# Mutating a minibinder against a PTS glucose IIA component

The target is the PTS system glucose subfamily IIA component from Actinomycetes.

Target: MFGFNKTTIDLHAPFDGTVIPVNEVPDPVFAQAMVGDGFALIPDETSDVIEVCAPADGKLVKVFNTLHAFALVTPEGLEVLVHIGLDTVELKGEGFTALAAVGDSVMVGQPIIRVDAAALRGRGTQLTTPVVMTNKKQIGRMKVSAGPANSGAHACTVTMA

Starting binder: DDDDDEDWEEAEKRWIQRIVMNLKGYLKGVLRALIRAMDSDDDDDDDREKARKLKKIIRKLLLRLLALMDDD

Co-folded model of the target and the binder:
Amino acid sequence: MFGFNKTTIDLHAPFDGTVIPVNEVPDPVFAQAMVGDGFALIPDETSDVIEVCAPADGKLVKVFNTLHAFALVTPEGLEVLVHIGLDTVELKGEGFTALAAVGDSVMVGQPIIRVDAAALRGRGTQLTTPVVMTNKKQIGRMKVSAGPANSGAHACTVTMA
Amino acid sequence: DDDDDEDWEEAEKRWIQRIVMNLKGYLKGVLRALIRAMDSDDDDDDDREKARKLKKIIRKLLLRLLALMDDD
Repeated sequence: MFGFNKTTIDLHAPFDGTVIPVNEVPDPVFAQAMVGDGFALIPDETSDVIEVCAPADGKLVKVFNTLHAFALVTPEGLEVLVHIGLDTVELKGEGFTALAAVGDSVMVGQPIIRVDAAALRGRGTQLTTPVVMTNKKQIGRMKVSAGPANSGAHACTVTMA
Repeated sequence: DDDDDEDWEEAEKRWIQRIVMNLKGYLKGVLRALIRAMDSDDDDDDDREKARKLKKIIRKLLLRLLALMDDD
């Protein structure tokens, strides 16, 4: 049992939806925490366009060329990946528009990638979006606040190791 | 680079290296499990289902590794 470190970081829903723990994602690579541990957000089905926002304050260290994912590092050093949808690397950037760039300092709620959710749903794309901490050694404790959440609402608390 | 922002480029490189190392570790384990399932003389439904699941995981891991290797 860890978590005696008083440094805690709140992570927030990147868009409107339903928070689930990552082990409930229907993708075994995410569900088995092979990429990292955290939560996922299932978008509301009524959204035609989704602006995927930063889940925490930090600096963008990666925006994938296929625009399906981005990573940031918080001021405390916590590494966070947002992976938009499942198997979306295969879309080769279709339906995604970058709104921020590598090197940008971003804040909770700041839009990073715009998604044409209607188009992706029309193709049968699963839009469940993992938000994972990719360096498990940084995690002392983690608590996911499962349930409905609006963009910017609290979704997860990480106590640093 | 002469900018004060050079530290974020190193952070990107460290992040990529960490993810690649983690994914390679999982990939090695799944590949070994698949080879064992393929080498079994027992051709029952359990071995076929295990191999199918392992191939699916391998494909997902390979696609993620390829995405990390794409040009900037």

Nothing here was measured: all structures and outcomes are computed predictions.

## Step 1: L63Q

Binder L63, in helix 2, rests against target E90. Is L63Q predicted to bind more poorly than the starting design?

Result: No, about equally, so it is dropped. Glutamine hydrogen-bonds to E90, perhaps making up for the lost packing.

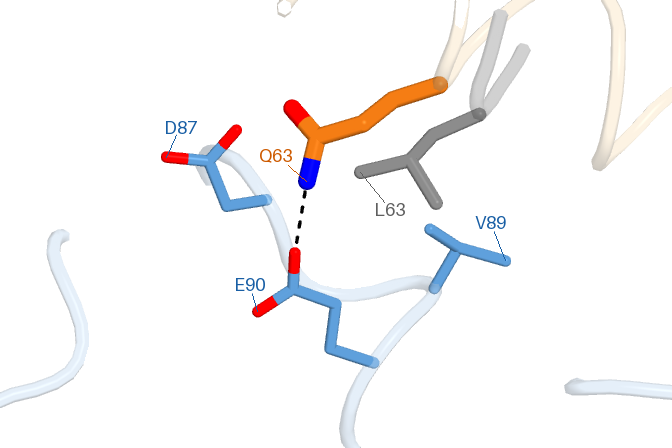
L63Q, with the old side chain gray, the new one orange, and target D87, V89 and E90 blue. Here and below, any dashes link polar atoms that lie close in one sampled model; the text goes by what most predictions agree on, which may be fewer bonds.

## Step 2: W15F + Y26N + A67L + D71P

In helix 1, binder W15 and Y26 hydrogen-bond to target T134 and K136, respectively. Binder A67 (helix 2) meets target F64, and tail residue D71 grazes target N65. How do these mutations affect affinity?

Result: Predicted affinity is essentially unchanged, and none is kept. F15 loses the hydrogen bond, N26 bonds to the target's M34 backbone, L67 meets target V89, and P71's backbone bonds to N65. Gains and losses may cancel.

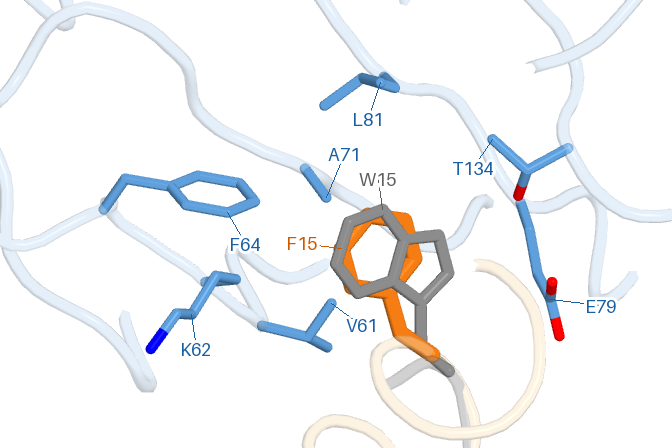
W15F among target K62, F64, L81 and T134.

## Step 3: D5G + W8L

Early in helix 1, binder D5 makes no lasting contact, while W8 lies against target K59, V102 and G103. Does this variant outperform the starting design?

Result: No, they are predicted to bind alike, and the start stays. Leucine keeps those partners and adds target V61, suggesting that a large ring is unnecessary.

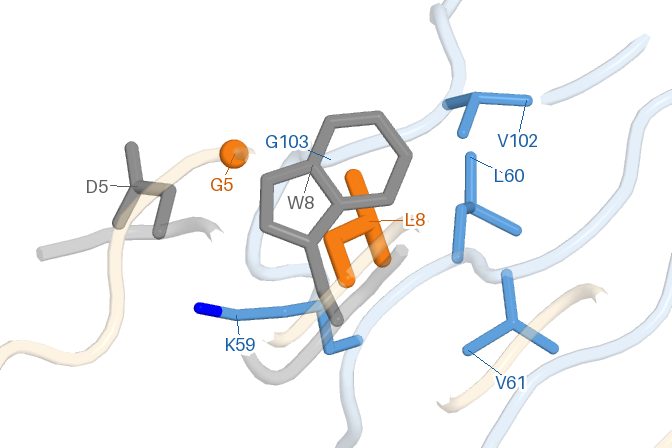
D5G + W8L, with target K59, V61, V102 and G103.

## Step 4: Y26N + L68V

Binder Y26 contacts target M34 and K136, and L68 (helix 2) touches target F64. Is this variant a poorer binder?

Result: No, it is predicted to bind better and becomes the best design so far. V68 still touches F64, N26 hydrogen-bonds to the M34 backbone, and binder N22 gains a bond to the target's T134 backbone. Smaller side chains may let the helices settle closer, though neither mutation is isolated.

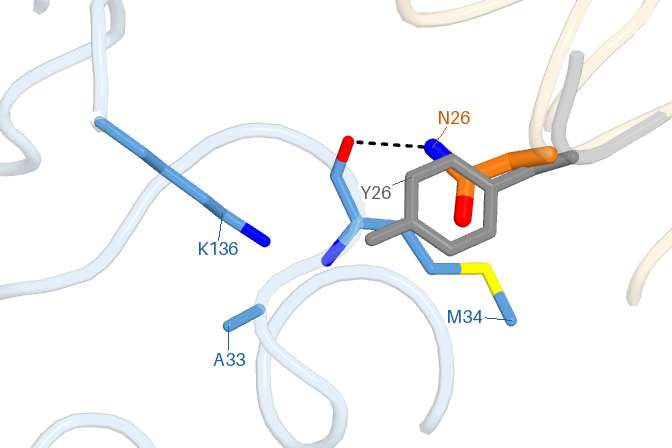
Y26N beside target A33, M34 and K136.

## Step 5: I57N

Binder I57, in helix 2, nestles against target P28 and M34. What does I57N do to affinity?

Result: Predicted affinity falls sharply, so I57 stays. Asparagine touches target P28 and V29 but loses M34; a polar amide probably suits this nonpolar patch poorly.

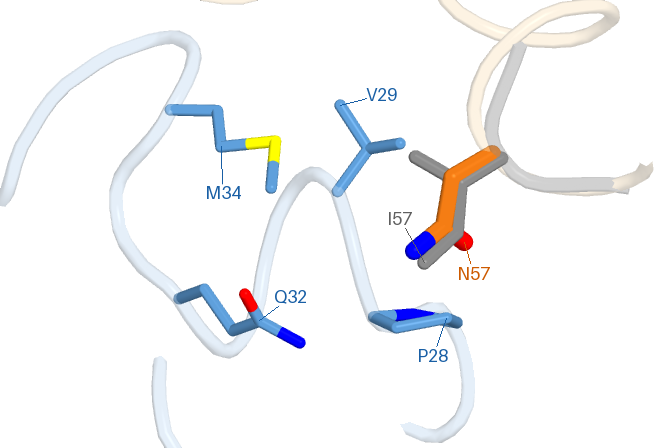
I57N near target P28, V29 and M34.

## Step 6: I57V + K60R

Binder I57 touches target P28 and M34, while K60, a turn along, forms salt bridges with target D27 and D87. Does I57V + K60R outperform the best design so far?

Result: No, it is predicted to underperform and is dropped. Both positions keep their partners, so the contacts do not explain the loss.

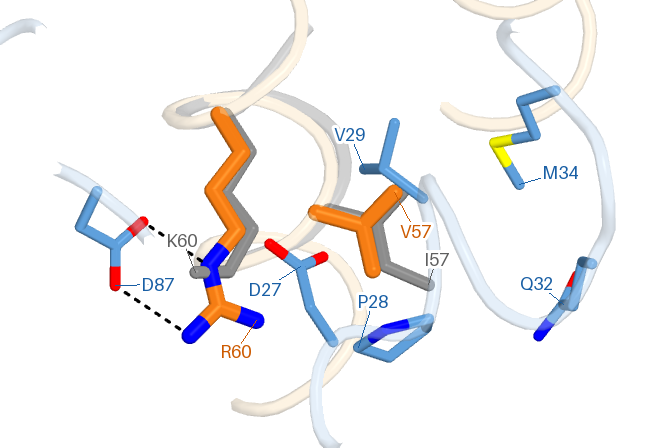
I57V + K60R with target D27, P28, M34 and D87.

## Step 7: D4E + R18P + I19L + A67L

In helix 1, binder D4 has no stable partner, R18 forms a salt bridge with target E79, and I19 touches target T134. Binder A67 meets target F64. Is this variant a poorer binder?

Result: Yes, far poorer in the prediction, and it is discarded. L19 and L67 keep those partners, but the salt bridge disappears. Proline may also distort the helix, although its share of the loss is unknown.

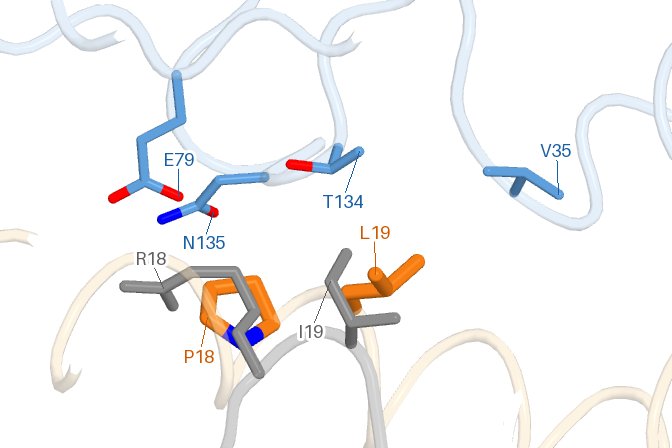
R18P + I19L near target E79, T134 and N135.

## Step 8: W15Y + I57V

Binder W15 covers target V61, K62, F64, A71, E79 and L81 and hydrogen-bonds to T134. Binder I57 meets target P28 and M34. How does this pair change affinity?

Result: Predicted affinity decreases, and neither is kept. V57 holds its partners, while Y15 retains only V61, K62 and A71. Reduced packing could be responsible, but I57V also appears in the weaker variant of step 6.

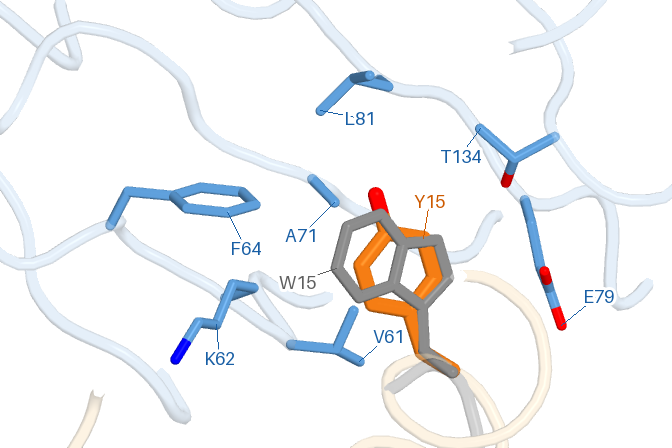
W15Y among target V61, K62, F64 and A71.

## Step 9: W15F

Binder W15 occupies that same largely nonpolar patch, bonded to target T134. Does W15F alone outperform the best design so far?

Result: Yes, it is predicted to bind better and is carried forward. Phenylalanine loses the hydrogen bond but keeps target K62, F64, A71 and L81, and binder N22 gains a bond to the target's V35 backbone. The smaller ring may seat the helix better, a benefit possibly masked by the different sequence in step 2.

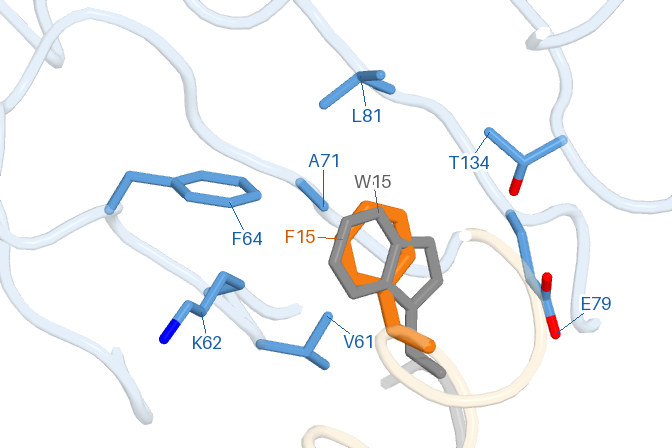
W15F with target K62, F64, A71 and L81.

## Step 10: D1S + D71P

Binder D1 has no lasting contact. Binder D71 forms a salt bridge with target K62, touches F64 and bonds to the N65 backbone. Is D1S + D71P a poorer binder?

Result: Yes, predicted binding weakens, and both are dropped. Proline only brushes N65, so losing the tail's polar contacts is a plausible cause.

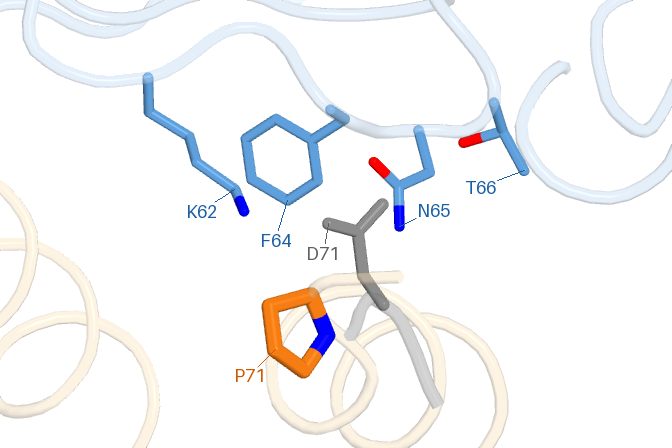
D71P beside target K62, F64 and N65.

## Step 11: N22F + D72Q

Binder N22, in helix 1, hydrogen-bonds to the target backbone at V35 and T134. The binder's terminal D72 grazes target N65. What happens to affinity with this pair?

Result: Predicted affinity drops steeply, and the pair is rejected. Q72 makes no stable contact. F22 lies against target M34, V35 and K136, but this packing apparently cannot replace the hydrogen bonds in this design.

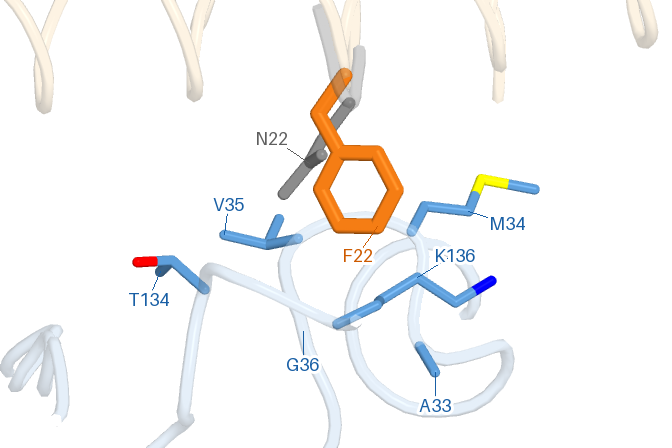
N22F near target M34, V35, T134 and K136.

## Step 12: I57A + D72L

Binder I57 covers target P28 and M34, while D72 skims target N65. Does I57A + D72L outperform the best design so far?

Result: No, it is predicted to do far worse and is dropped. L72 has no steady partner, and A57 scarcely reaches target P28 and V29. Together with step 5, this suggests that position 57 needs nonpolar bulk.

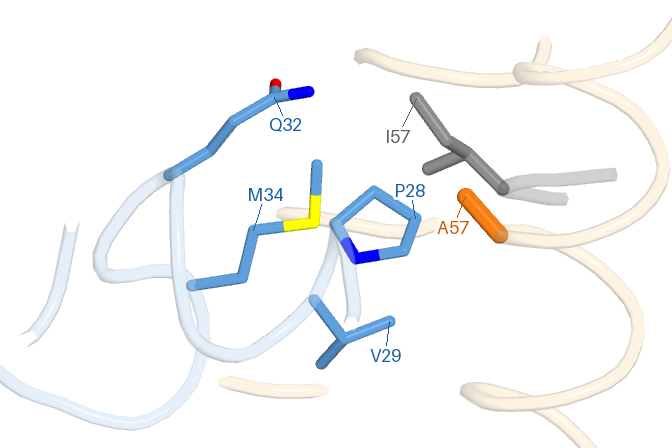
I57A facing target P28, V29 and M34.

## Step 13: N22F

Binder N22 bridges the backbones of target V35 and T134. Is N22F on its own a poorer binder?

Result: Yes, it is predicted to be much poorer, so N22 stays. The ring again trades hydrogen bonds for packing, and the loss occurs without D72Q.

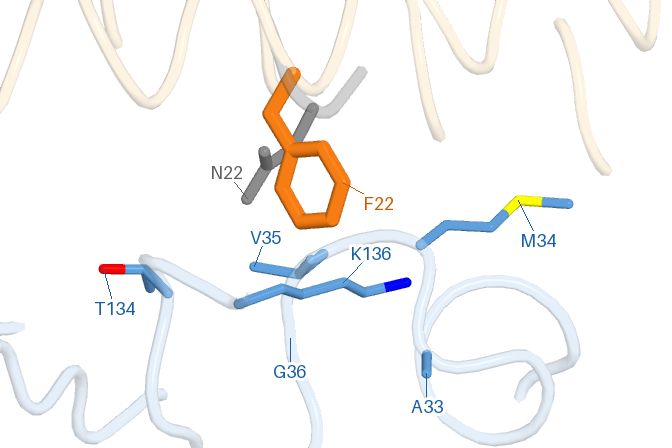
N22F beside target M34, V35 and T134.

## Step 14: N22V

Valine now replaces binder N22, the amide bonded to target V35 and T134. How does affinity respond?

Result: Predicted affinity decreases, and the mutation is dropped. Valine only grazes target M34, V35 and T134. Its side chain cannot hydrogen-bond either, but may be easier to accommodate here than phenylalanine.

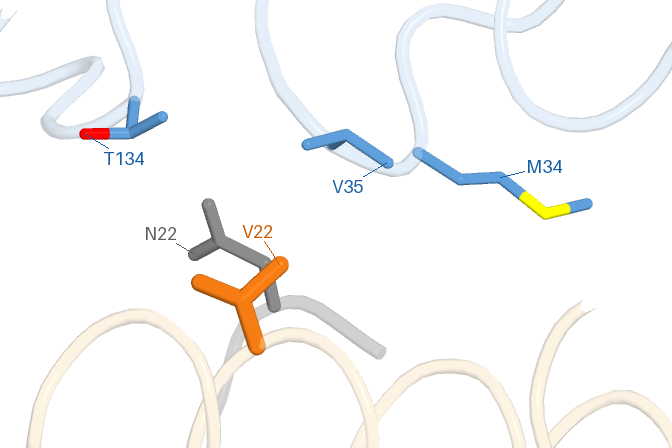
N22V with target M34, V35 and T134.

## Step 15: F15G + L61I

Binder F15 sits against target K62, F64, A71 and L81, and binder L61 (helix 2) against target V29 and M34. Does this variant outperform the best design so far?

Result: No, predicted binding is far weaker, and neither is kept. I61 retains its partners, while G15 loses them all. Removing the ring is the likelier cause, and glycine may also loosen the helix.

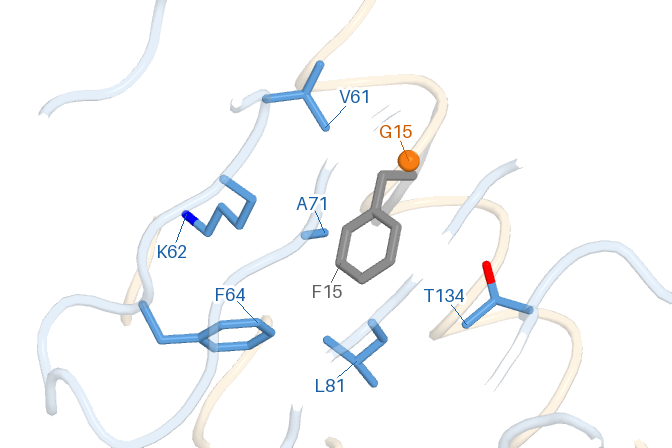
F15G opposite target K62, F64, A71 and L81.

## Step 16: D3V

Binder D3, at the start of helix 1, has no regular contact with the target. Is D3V a poorer binder?

Result: No, it is predicted to be equivalent, and D3 stays. Valine also finds no partner, which probably explains the tie.

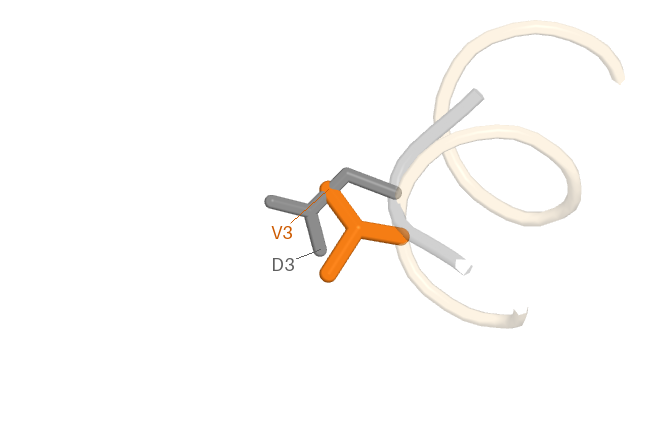
D3V, with no target residue close enough to draw.

## Step 17: R64M + D70E

Binder R64, in helix 2, forms salt bridges with target D27 and D87 and leans on V29 and F30. The binder's tail residue D70 has no steady partner. How do these mutations affect affinity?

Result: Predicted affinity increases, and both are carried forward. M64 keeps V29 and F30 without the salt bridges, while E70 just brushes target N65. An uncharged chain may suit those nonpolar residues better, though neither mutation is tested alone.

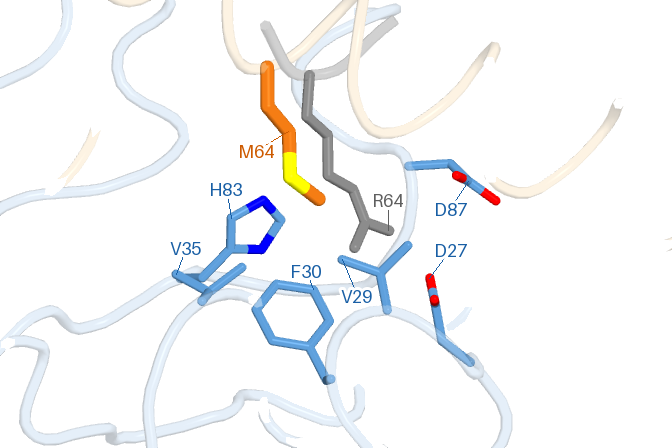
R64M among target D27, V29, F30 and D87.

## Step 18: W8L + E12R + R18N + G29R

Along helix 1, binder W8 touches target V102 and G103, binder E12 and R18 form salt bridges with target K62 and E79 respectively, and binder G29 has no stable contact. Does this variant outperform the best design so far?

Result: Yes, it is predicted to bind better, and all are kept. L8 adds target K59 and V61, R12 hydrogen-bonds to the V61 backbone, N18 hydrogen-bonds to E79, and R29 remains free. These contacts may outweigh the lost salt bridges, but no single mutation can be credited.

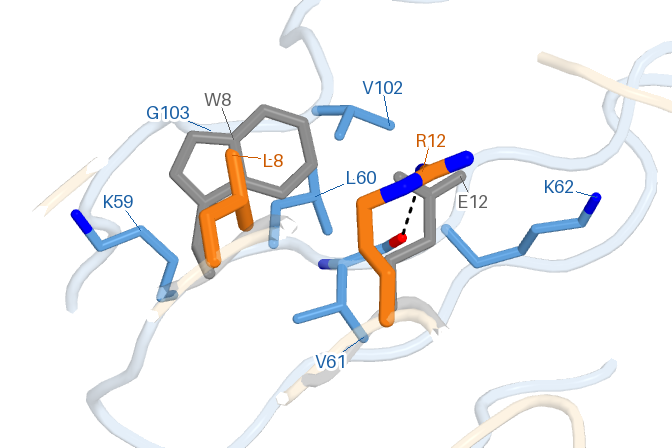
W8L + E12R near target K59, V61, K62 and V102.

## Step 19: N22F + D72Q

Binder N22 still bonds to target V35 and T134, while binder D72 now touches target K62 and bonds to the V63 backbone. Does this pair make the current design a poorer binder?

Result: No, predicted binding is equivalent, and the pair is not kept. F22 meets target M34 and V35, and Q72 makes only glancing contacts. Binder I19, L23 and V30 gain packing against target T134, V35 and M34 respectively, which may offset the penalty seen in step 11.

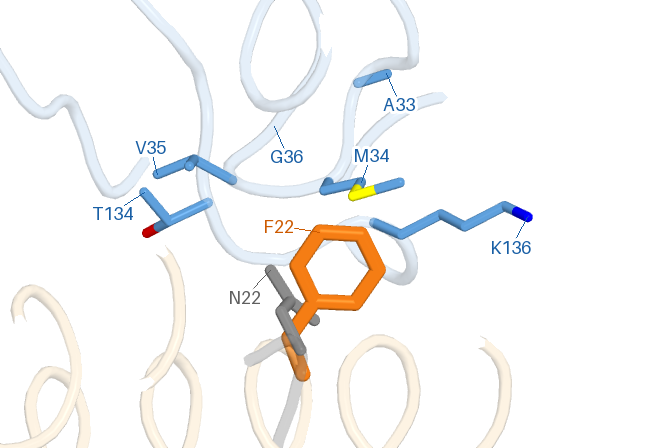
N22F alongside target M34, V35 and T134.

## The final design

The best design overall comes from step 18 and is predicted to bind far better than the start. It carries W8L + E12R + W15F + R18N + Y26N + G29R + R64M + L68V + D70E.

Final binder: DDDDDEDLEEARKRFIQNIVMNLKGNLKRVLRALIRAMDSDDDDDDDREKARKLKKIIRKLLLMLLAVMEDD

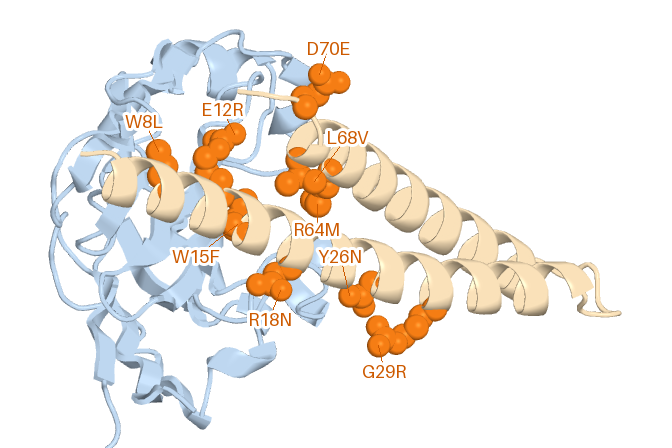
The final complex, with the target pale blue, the binder pale orange and changed side chains as orange spheres.

## What this target wants

The predictions favor nonpolar anchors on both helices: phenylalanine at binder position 15, against target K62, A71 and L81, and isoleucine at 57, against target P28 and M34. Binder L61 and M64 extend the packing over target V29, F30 and M34, bordered by salt bridges from binder K60 to target D27 and D87.

They also favor hydrogen bonds to the target's backbone, made by binder R12, N22 and N26. Support for R12, N26 and M64, as for L8, N18 and V68, comes only from combined mutations.

The predictions argue against small or polar residues at 57 and, less directly, against glycine or tyrosine at 15 and proline at 18. Nonpolar replacements for N22 bring no gain and can be costly, depending on the rest of the binder.